Client: The target is the SD-repeat containing protein B domain-containing protein from the FCB group: MNSGPSFGGTASIDGGVSVDASPWPGLAGWCVELSGPVSATAVTDASGAYLFFGLPAGTYTVCETVQPGWHQTFPTSGPTCATGFGWTTTLLEGRGNSYIDFWNLTP

The starting nanobody, numbered sequentially: EVQLVESGGGVVQPGGSLRLSCAASGSTISGYTLAWYRQAPGKQRELVALIIRSGLAGSADSVKGRFTISRVNAKDTVYLQMNSLRPEDTALYYCYMSLFVRGSLSEYWGQGTLVTVSS

Predicted starting complex, target first:
């Protein structure tokens, strides 16, 4: 439902954290960190999805925290996060940026 | 051809309720991100509510607690339940869906359904 605190804006970011192998199962309980005009953390749900809603316009960096025993396989470039690469994405007021995704594998 | 058709708009008194529907044809909505946007006269179009493929959803602060987005993939339909309507909710409401596959974004917009809240 409608959940989470307001960040004082009208934009959104969403995506998923998944295993990089068919059928691309989601990874629940993974942290996704947002930094930019505001900072926030989300934890992926049972399907591996996350959502930041109510964001001010501006440029954000989105990072995942790769869990022990895993390694990130996507994205393959972009800003350097504490674990792996992330995304730089620019939000406009009243717009949603979707598919800010992370793929991972375990040996 | 993918098309989105909104319905359920109309005239309602303050405090009333409406349920908007958006039916997709030419594609399943499964896997898509779906949203409702609105545009009042003289204002910029704004995101009202968004629901992603997992069912996780959010809504704008101005409608939080009053509007609820939902999706029924088997019917290829997205809904917006609008409660406790206020005159400032008067706008043309647009259905939106998007899908990102192989580095390619597909976006679709409906033509809009008018909601008028007046005393």
């Amino acid at each position: 439902m409608n959940s989470g605190p307001s960040f004082g804006g009208t934009a959104s970011i969403d995506g998923g954290v998944s295993v990089d192998a068919s059928p691309w199962p989601g990874l629940a309980g993974w942290c996704v960190e947002l930094s930019g005009p505001v900072s926030a953390t989300a934890v992926t749900d049972a399907s591996g999805a996350y959502l930041f809603f109510g964001l001010p316009a501006g440029t954000y960096t989105v990072c995942e925290t790769v869990q022990p025993g895993w390694h990130q396989t996507f994205p393959t470039s972009g800003p350097t996060c504490a674990t792996g690469f992330g995304w730089t994405t620019t939000l406009l007021e009243g717009r949603g940026n979707s598919y800010i995704d992370f793929w991972n594998l375990t040996p | 051809e993918v098309q989105l058709v909104e319905s359920g708009g109309g005239v309602v008194q303050p405090g009333g309720s409406l349920r908007l529907s958006c039916a997709a044809s030419g594609s399943t909505i499964s896997g898509y991100t779906l949203a409702w946007y609105r545009q009042a006269p003289g204002k910029q179009r704004e995101l009202v509510a968004l629901i992603i493929r997992s069912g996780l959803a959010g809504s704008a602060d101005s409608v939080k607690g009053r509007f609820t987005i939902s999706r029924v993939n088997a019917k290829d339909t997205v809904y917006l339940q609008m409660n406790s309507l206020r005159p400032e909710d008067t706008a043309l409401y647009y259905c939106y869906m998007s899908l990102f596959v192989r580095g390619s974004l597909s976006e679709y917009w409906g033509q809009g359904t008018l909601v008028t809240v007046s005393s």

Consultant: Every structure and effect on binding here comes from computation, not experiment.

Client: Take p.Leu50Tyr, p.Gly58Phe and p.Glu107Trp in the nanobody. Leu50 and Gly58 graze target Leu51 and Phe53, and Glu107 forms a salt bridge with target Arg95. Is it correct that this design outperforms the starting baseline?

Consultant: No, it is predicted to underperform badly, with no reliable pose. Three bulky rings may crowd the interface, and Trp cannot keep the salt bridge.

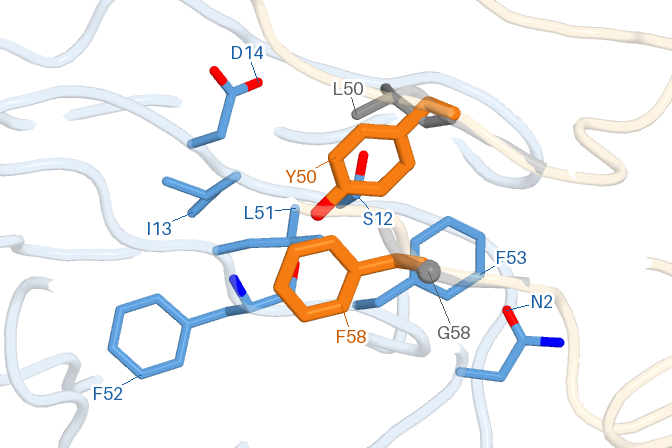
p.Leu50Tyr and p.Gly58Phe on the earlier pose near target Leu51 and Phe53, with old side chains gray, new ones orange and target residues blue. Here and below, any dashes link polar atoms that lie close in one sampled model; only those that persist from model to model count as bonds in the text.

Client: Do p.Leu56Met and p.Ser59Phe beat the baseline? Leu56 rests against target Tyr50 and Leu51, while Ser59 brushes target Asn2 and Phe53.

Consultant: No, the designs perform alike in prediction, so the baseline stays. Met56 keeps both contacts and adds target Asp45, while Phe59 only skims Phe53. One flexible hydrophobic chain apparently substitutes for another at 56.

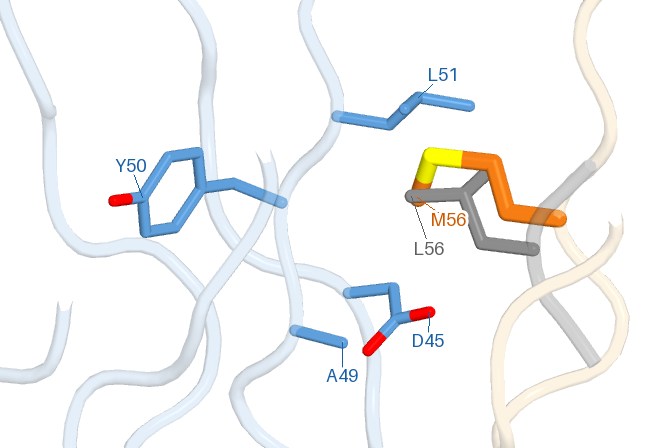
p.Leu56Met beside target Asp45, Tyr50 and Leu51.

Client: Tyr32 grazes target Tyr99, which Ser98 hydrogen-bonds through its backbone. Do p.Tyr32Arg and p.Ser98Phe compromise predicted binding?

Consultant: No, predicted binding matches the baseline, which stands. Arg32 finds no steady partner, but Phe98 lies against target Ser98 and Tyr99, perhaps trading a hydrogen bond for packing.

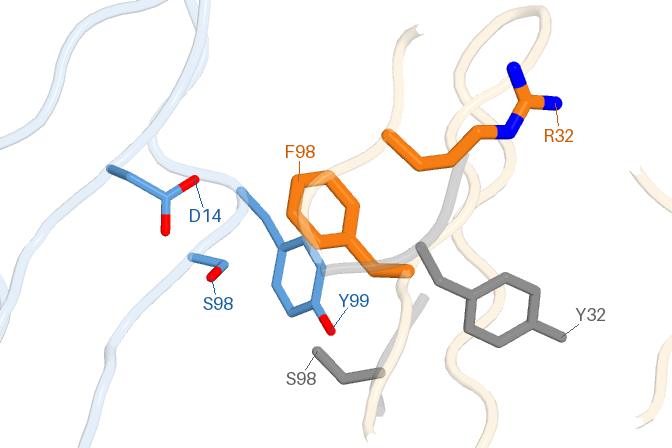
p.Ser98Phe and p.Tyr32Arg near target Ser98 and Tyr99.

Client: Is modelled binding impaired by p.Thr33Tyr, p.Gly58Phe and p.Leu99Val? Thr33 hydrogen-bonds target Tyr99, Leu99 brushes it, and Gly58 sits by target Phe53.

Consultant: Yes, severely in the model, and no convincing pose emerges. The rings at 33 and 58 may not fit, though neither is tested alone.

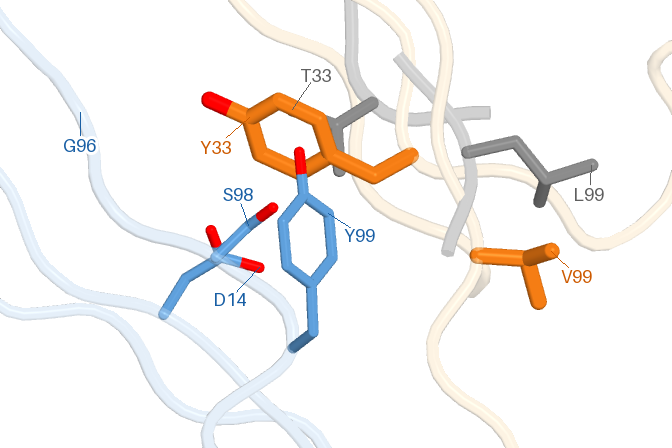
p.Thr33Tyr and p.Leu99Val near target Ser98 and Tyr99.

Client: Good or bad for predicted binding: p.Thr33Tyr, p.Ser54Asn and p.Leu56Ile? Thr33 bonds to target Tyr99, Ser54 bonds to target Asp45, and Leu56 contacts target Tyr50 and Leu51.

Consultant: Very bad, by prediction, with no dependable pose. Tyr33 recurs, making it a suspect, but the other mutations could contribute.

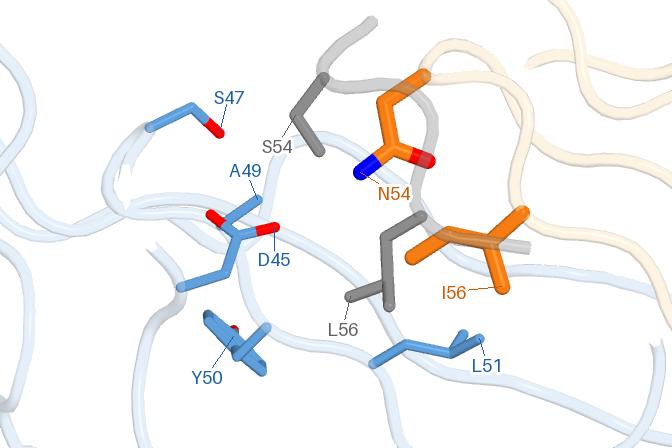
p.Leu56Ile and p.Ser54Asn near target Asp45, Tyr50 and Leu51.

Client: Is the nanobody predicted to bind better or worse after p.Gly58Met, p.Ser59Gly and p.Ser98Arg? Gly58 and Ser59 skim target Asn2 and Phe53, and Ser98's backbone bonds to target Tyr99.

Consultant: Better, the model says, and this becomes the baseline. Met58 nestles against target Asn2, Leu51 and Phe53, while Gly59 makes only light contact. Arg98 forms a salt bridge with target Asp14 and hydrogen-bonds target Ser12 and Ser98. The pose shifts, costing Leu47 and Ser54 their bonds to target Gly94 and Asp45. Added hydrophobic packing and charge pairing probably outweigh those losses.

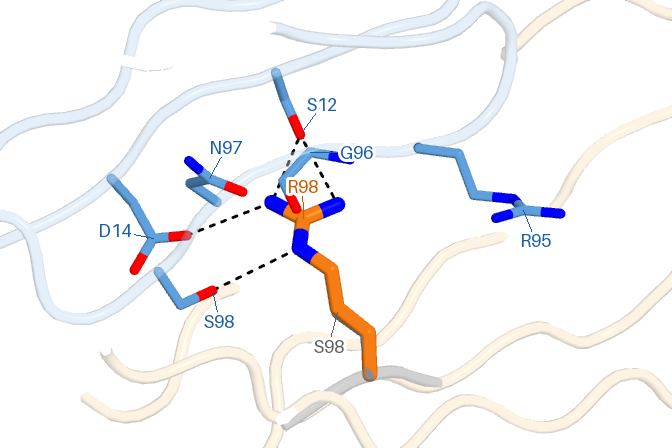
p.Ser98Arg near target Ser12, Asp14 and Ser98, with the old binder laid onto the new pose.

Client: Leu56 now covers target Ala49, Tyr50 and Leu51, and Arg102 leans on target Trp87. Is it correct that p.Leu56Glu with p.Arg102Val outperforms the baseline?

Consultant: No, it is expected to underperform by far. Glu56 puts a negative charge near target Asp45, probably replacing hydrophobic packing with repulsion. Val102 loses Trp87 and only brushes target Trp103.

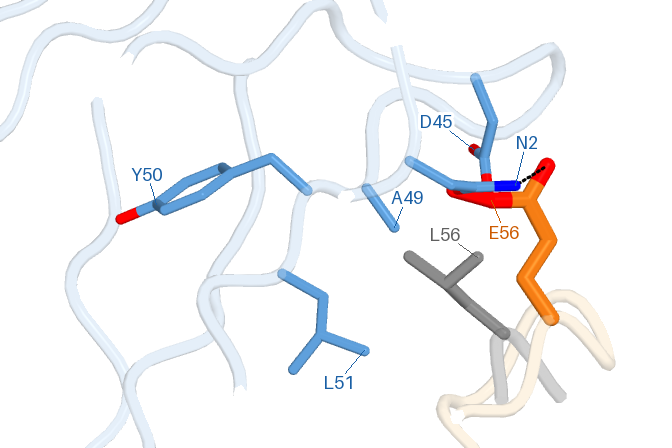
p.Leu56Glu beside target Asp45, Tyr50 and Leu51.

Client: Do p.Leu56Glu, p.Met58Ala and p.Ser104Tyr beat the baseline? Leu56 and Met58 flank target Leu51, and Ser104 has no steady partner.

Consultant: No, predicted binding is weaker. Glu56 again approaches target Asp45, Ala58 retains only target Phe53, and Tyr104 finds no lasting contact. Repulsion and lost packing are the likely costs.

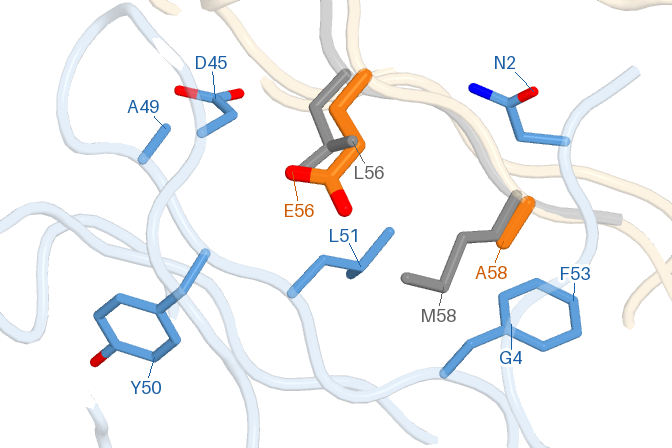
p.Leu56Glu and p.Met58Ala near target Asp45, Leu51 and Phe53.

Client: Do p.Ile52Val, p.Gly59Leu and p.Glu107Met compromise computed binding? Ile52 contacts target Asp14 and Leu51, Gly59 grazes target Met1, Asn2 and Phe53, and Glu107 pairs with target Arg95.

Consultant: Yes, heavily in the prediction, which settles on no pose. Met cannot form the salt bridge, and Leu59 may be too bulky for the shifted arrangement.

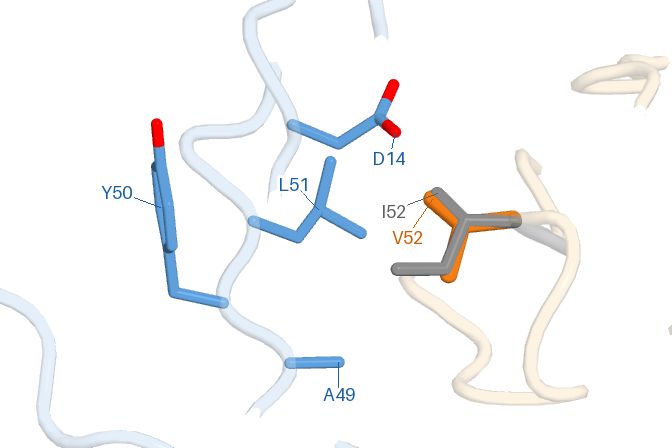
p.Ile52Val on the earlier pose near target Asp14 and Leu51.

Client: Is binding expected to be impaired by p.Thr33Ala and p.Ser104Glu? Thr33 now hydrogen-bonds target Asp14 and Ser98, while Ser104 lacks a partner.

Consultant: No, predicted binding is preserved, and the baseline stays. Ala33 just brushes those residues and Glu104 has no steady contact, so Thr33's hydrogen bonds seem dispensable.

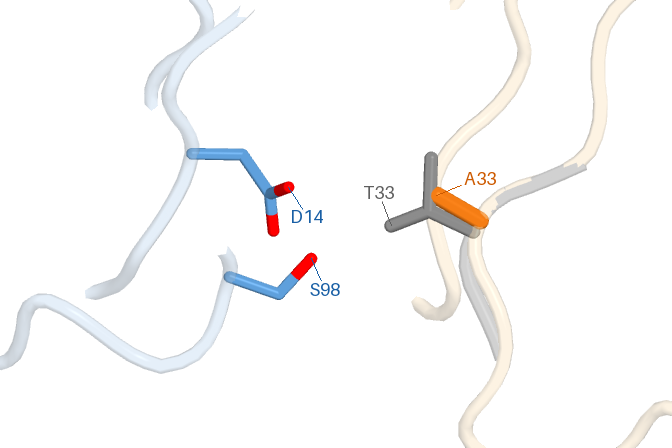
p.Thr33Ala beside target Asp14 and Ser98.

Client: Good or bad: p.Ala57Thr, p.Gly59Ser and p.Leu99Ser? Ala57 shares a backbone hydrogen bond with target Asn2, Gly59 lies nearby, and Leu99 rests on target Tyr99.

Consultant: Very bad for predicted binding, with no trustworthy pose. Branched Thr57 or a side chain at 59 might disturb the backbone pairing, but the cause is unresolved.

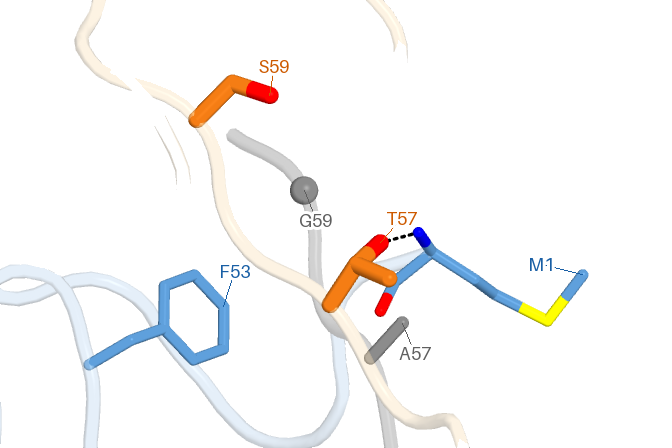
p.Ala57Thr and p.Gly59Ser near target Met1 and Phe53.

Client: Better or worse after p.Ser54Thr and p.Leu99Thr? Ser54 skims target Asp45, Ser47 and Ala49, and Leu99 contacts target Tyr99.

Consultant: Much better in the model, giving a new baseline. Thr54 settles against target Ala49, plausibly through its extra methyl, while Thr99 hardly reaches Tyr99. Arg98 gains a hydrogen bond to the backbone of target Asn97. These modest changes don't fully explain so large a gain.

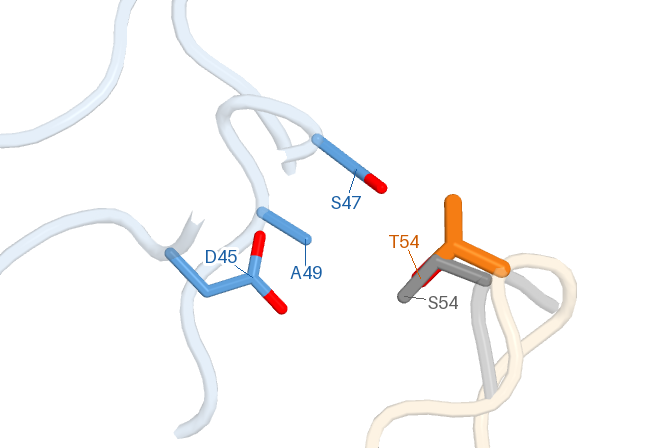
p.Ser54Thr beside target Asp45, Ser47 and Ala49.

Client: Is it correct that p.Leu56Asn, p.Arg98Gly and p.Thr99Lys outperform this baseline? Leu56 covers target Ala49 to Leu51, Arg98 bonds to target Ser12, Asp14, Asn97 and Ser98, and Thr99 grazes target Tyr99.

Consultant: No, the design is predicted to fall far short, without a reliable pose. Gly cannot supply Arg98's side-chain bonds, and polar Asn probably suits the hydrophobic patch poorly.

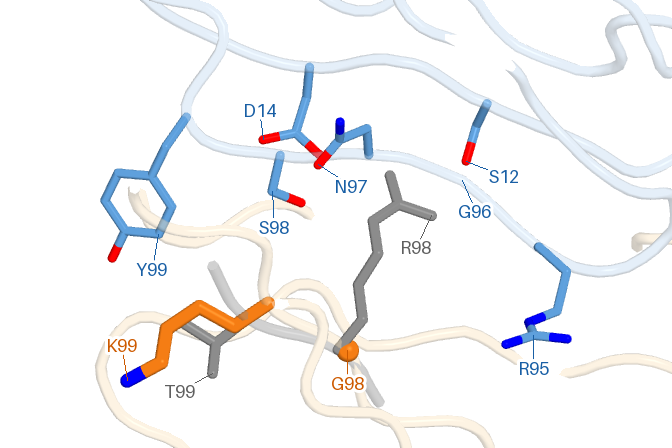
p.Arg98Gly and p.Thr99Lys on the earlier pose near target Asp14 and Tyr99.

Client: Do p.Thr33Arg, p.Met58Thr and p.Arg98Tyr beat the baseline? Thr33 and Arg98 both bond to target Asp14 and Ser98, and Met58 contacts target Asn2, Gly4, Leu51 and Phe53.

Consultant: No, predicted binding is far poorer, and no pose is convincing. Thr lacks Met's reach, Tyr lacks Arg's charge, and Arg33 apparently cannot compensate.

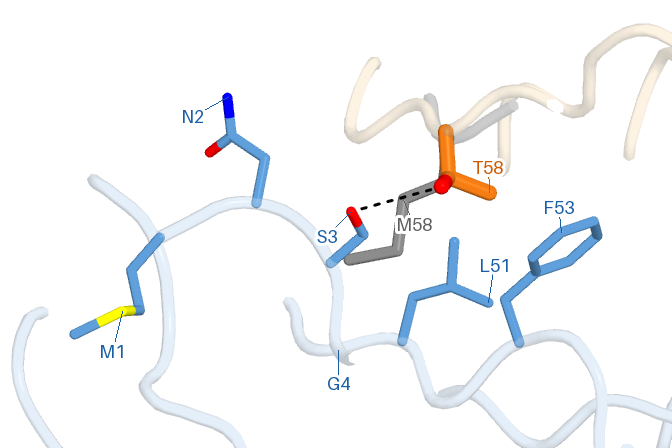
p.Met58Thr near target Asn2, Leu51 and Phe53.

Client: Do p.Gly59Asn, p.Phe100Leu and p.Glu107Arg compromise predicted binding? Gly59 now pairs backbones with target Asn2, Phe100 rests on target Asn97, and Glu107 bridges to target Arg95.

Consultant: Yes, drastically in the model, leaving no dependable pose. Arg107 would face another positive charge, a plausible cause, although all three mutations alter contact positions.

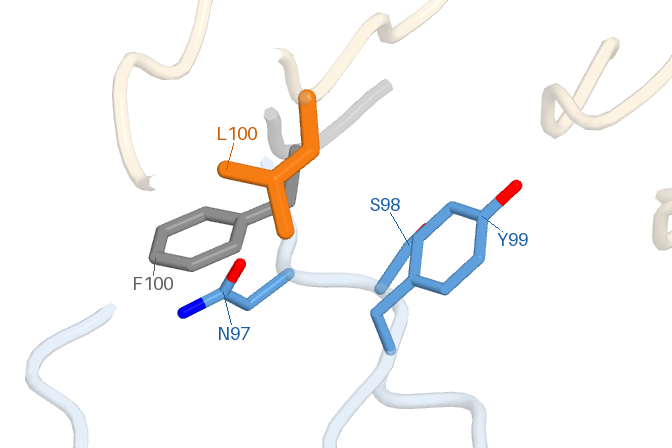
p.Phe100Leu on the earlier pose near target Asn97 and Tyr99.

Client: Is modelled binding impaired by p.Leu50Phe and p.Arg98Thr? Leu50 sits against target Leu51 and Phe53, and Arg98 pairs with target Asp14.

Consultant: Yes, the predicted loss is large, with no settled pose. Thr is too short and uncharged to replace Arg, and Phe50 may add crowding.

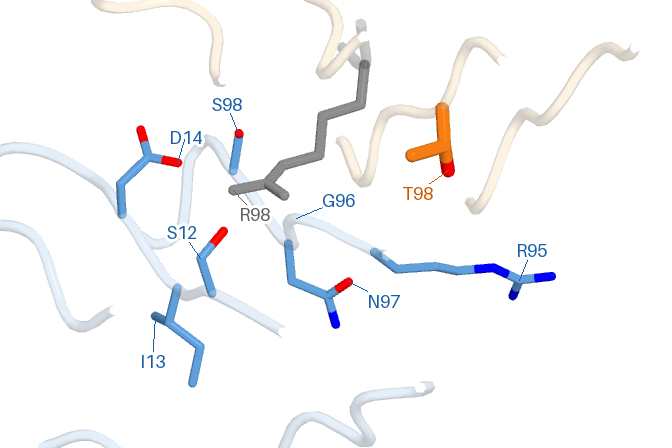
p.Arg98Thr near target Ser12, Asp14 and Ser98.

Client: Good or bad: p.Thr33Ala and p.Ala57Ser? Thr33 bonds to target Asp14 and Ser98, and Ala57 pairs backbones with target Asn2.

Consultant: Good, by prediction, and this becomes the baseline. Ser57 keeps the backbone bond while Ala33 makes only light contact. Elsewhere, Leu105 meets target Asn97 and Glu107 hydrogen-bonds the backbone of target Gly96. Subtle repositioning may help, since the mutated residues' own contacts don't explain the gain.

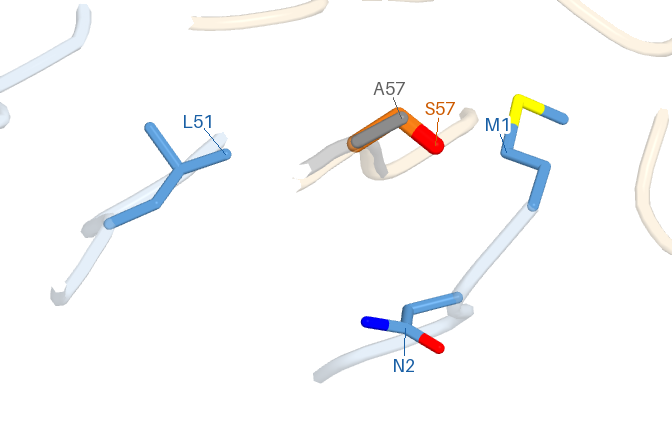
p.Ala57Ser near target Met1, Asn2 and Leu51.

Client: Better or worse after p.Leu56Phe and p.Glu107Asp? Leu56 covers target Ala49 to Leu51, and Glu107 holds target Arg95 and Gly96.

Consultant: Much worse, the model suggests, with no reliable pose. Asp keeps the charge but may not reach, and rigid Phe may not fit where Leu does.

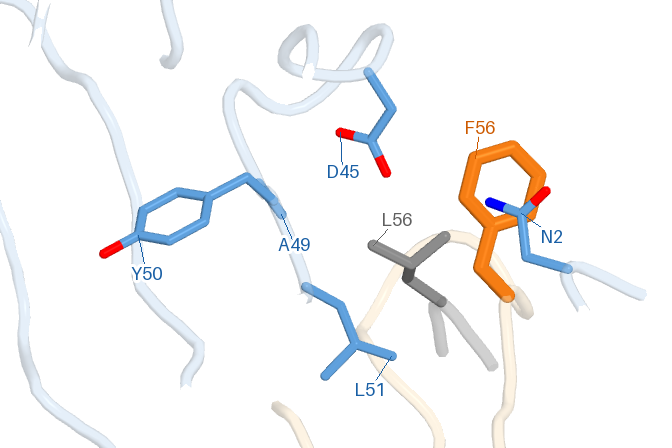
p.Leu56Phe near target Ala49, Tyr50 and Leu51.

Client: Which design is best overall?

Consultant: The one carrying p.Thr33Ala, p.Ser54Thr, p.Ala57Ser, p.Gly58Met, p.Ser59Gly, p.Ser98Arg and p.Leu99Thr, predicted to bind far better than the start: EVQLVESGGGVVQPGGSLRLSCAASGSTISGYALAWYRQAPGKQRELVALIIRTGLSMGADSVKGRFTISRVNAKDTVYLQMNSLRPEDTALYYCYMRTFVRGSLSEYWGQGTLVTVSS

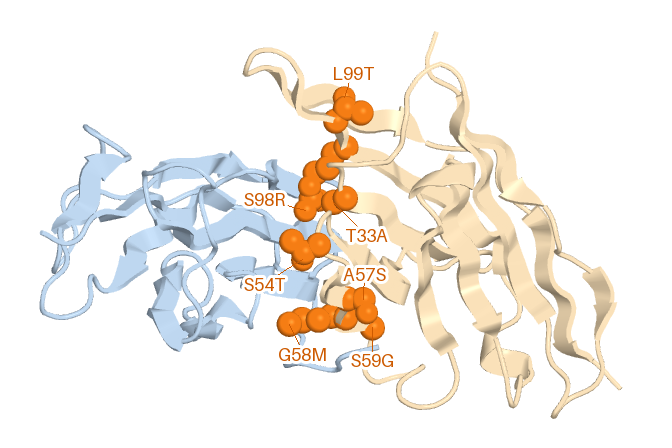
The final complex, with the target pale blue, the binder pale orange and changed side chains as orange spheres.

Client: What does this target want from a binder?

Consultant: The predictions favor nonaromatic hydrophobic side chains at binder positions 50, 52, 56 and 58, around target Leu51 and Phe53, with Thr54 against target Ala49. Small residues at 57 and 59 pair backbones with target Asn2. Arg53 and Arg98 meet target Asp14, Glu107 meets target Arg95, and Phe100 rests on target Tyr99.

They disfavor an acid at 56 near target Asp45, bulk at 33, rings at 50 or 58, and replacing Arg98 or Glu107. Since mutations come in groups, these preferences remain inferences.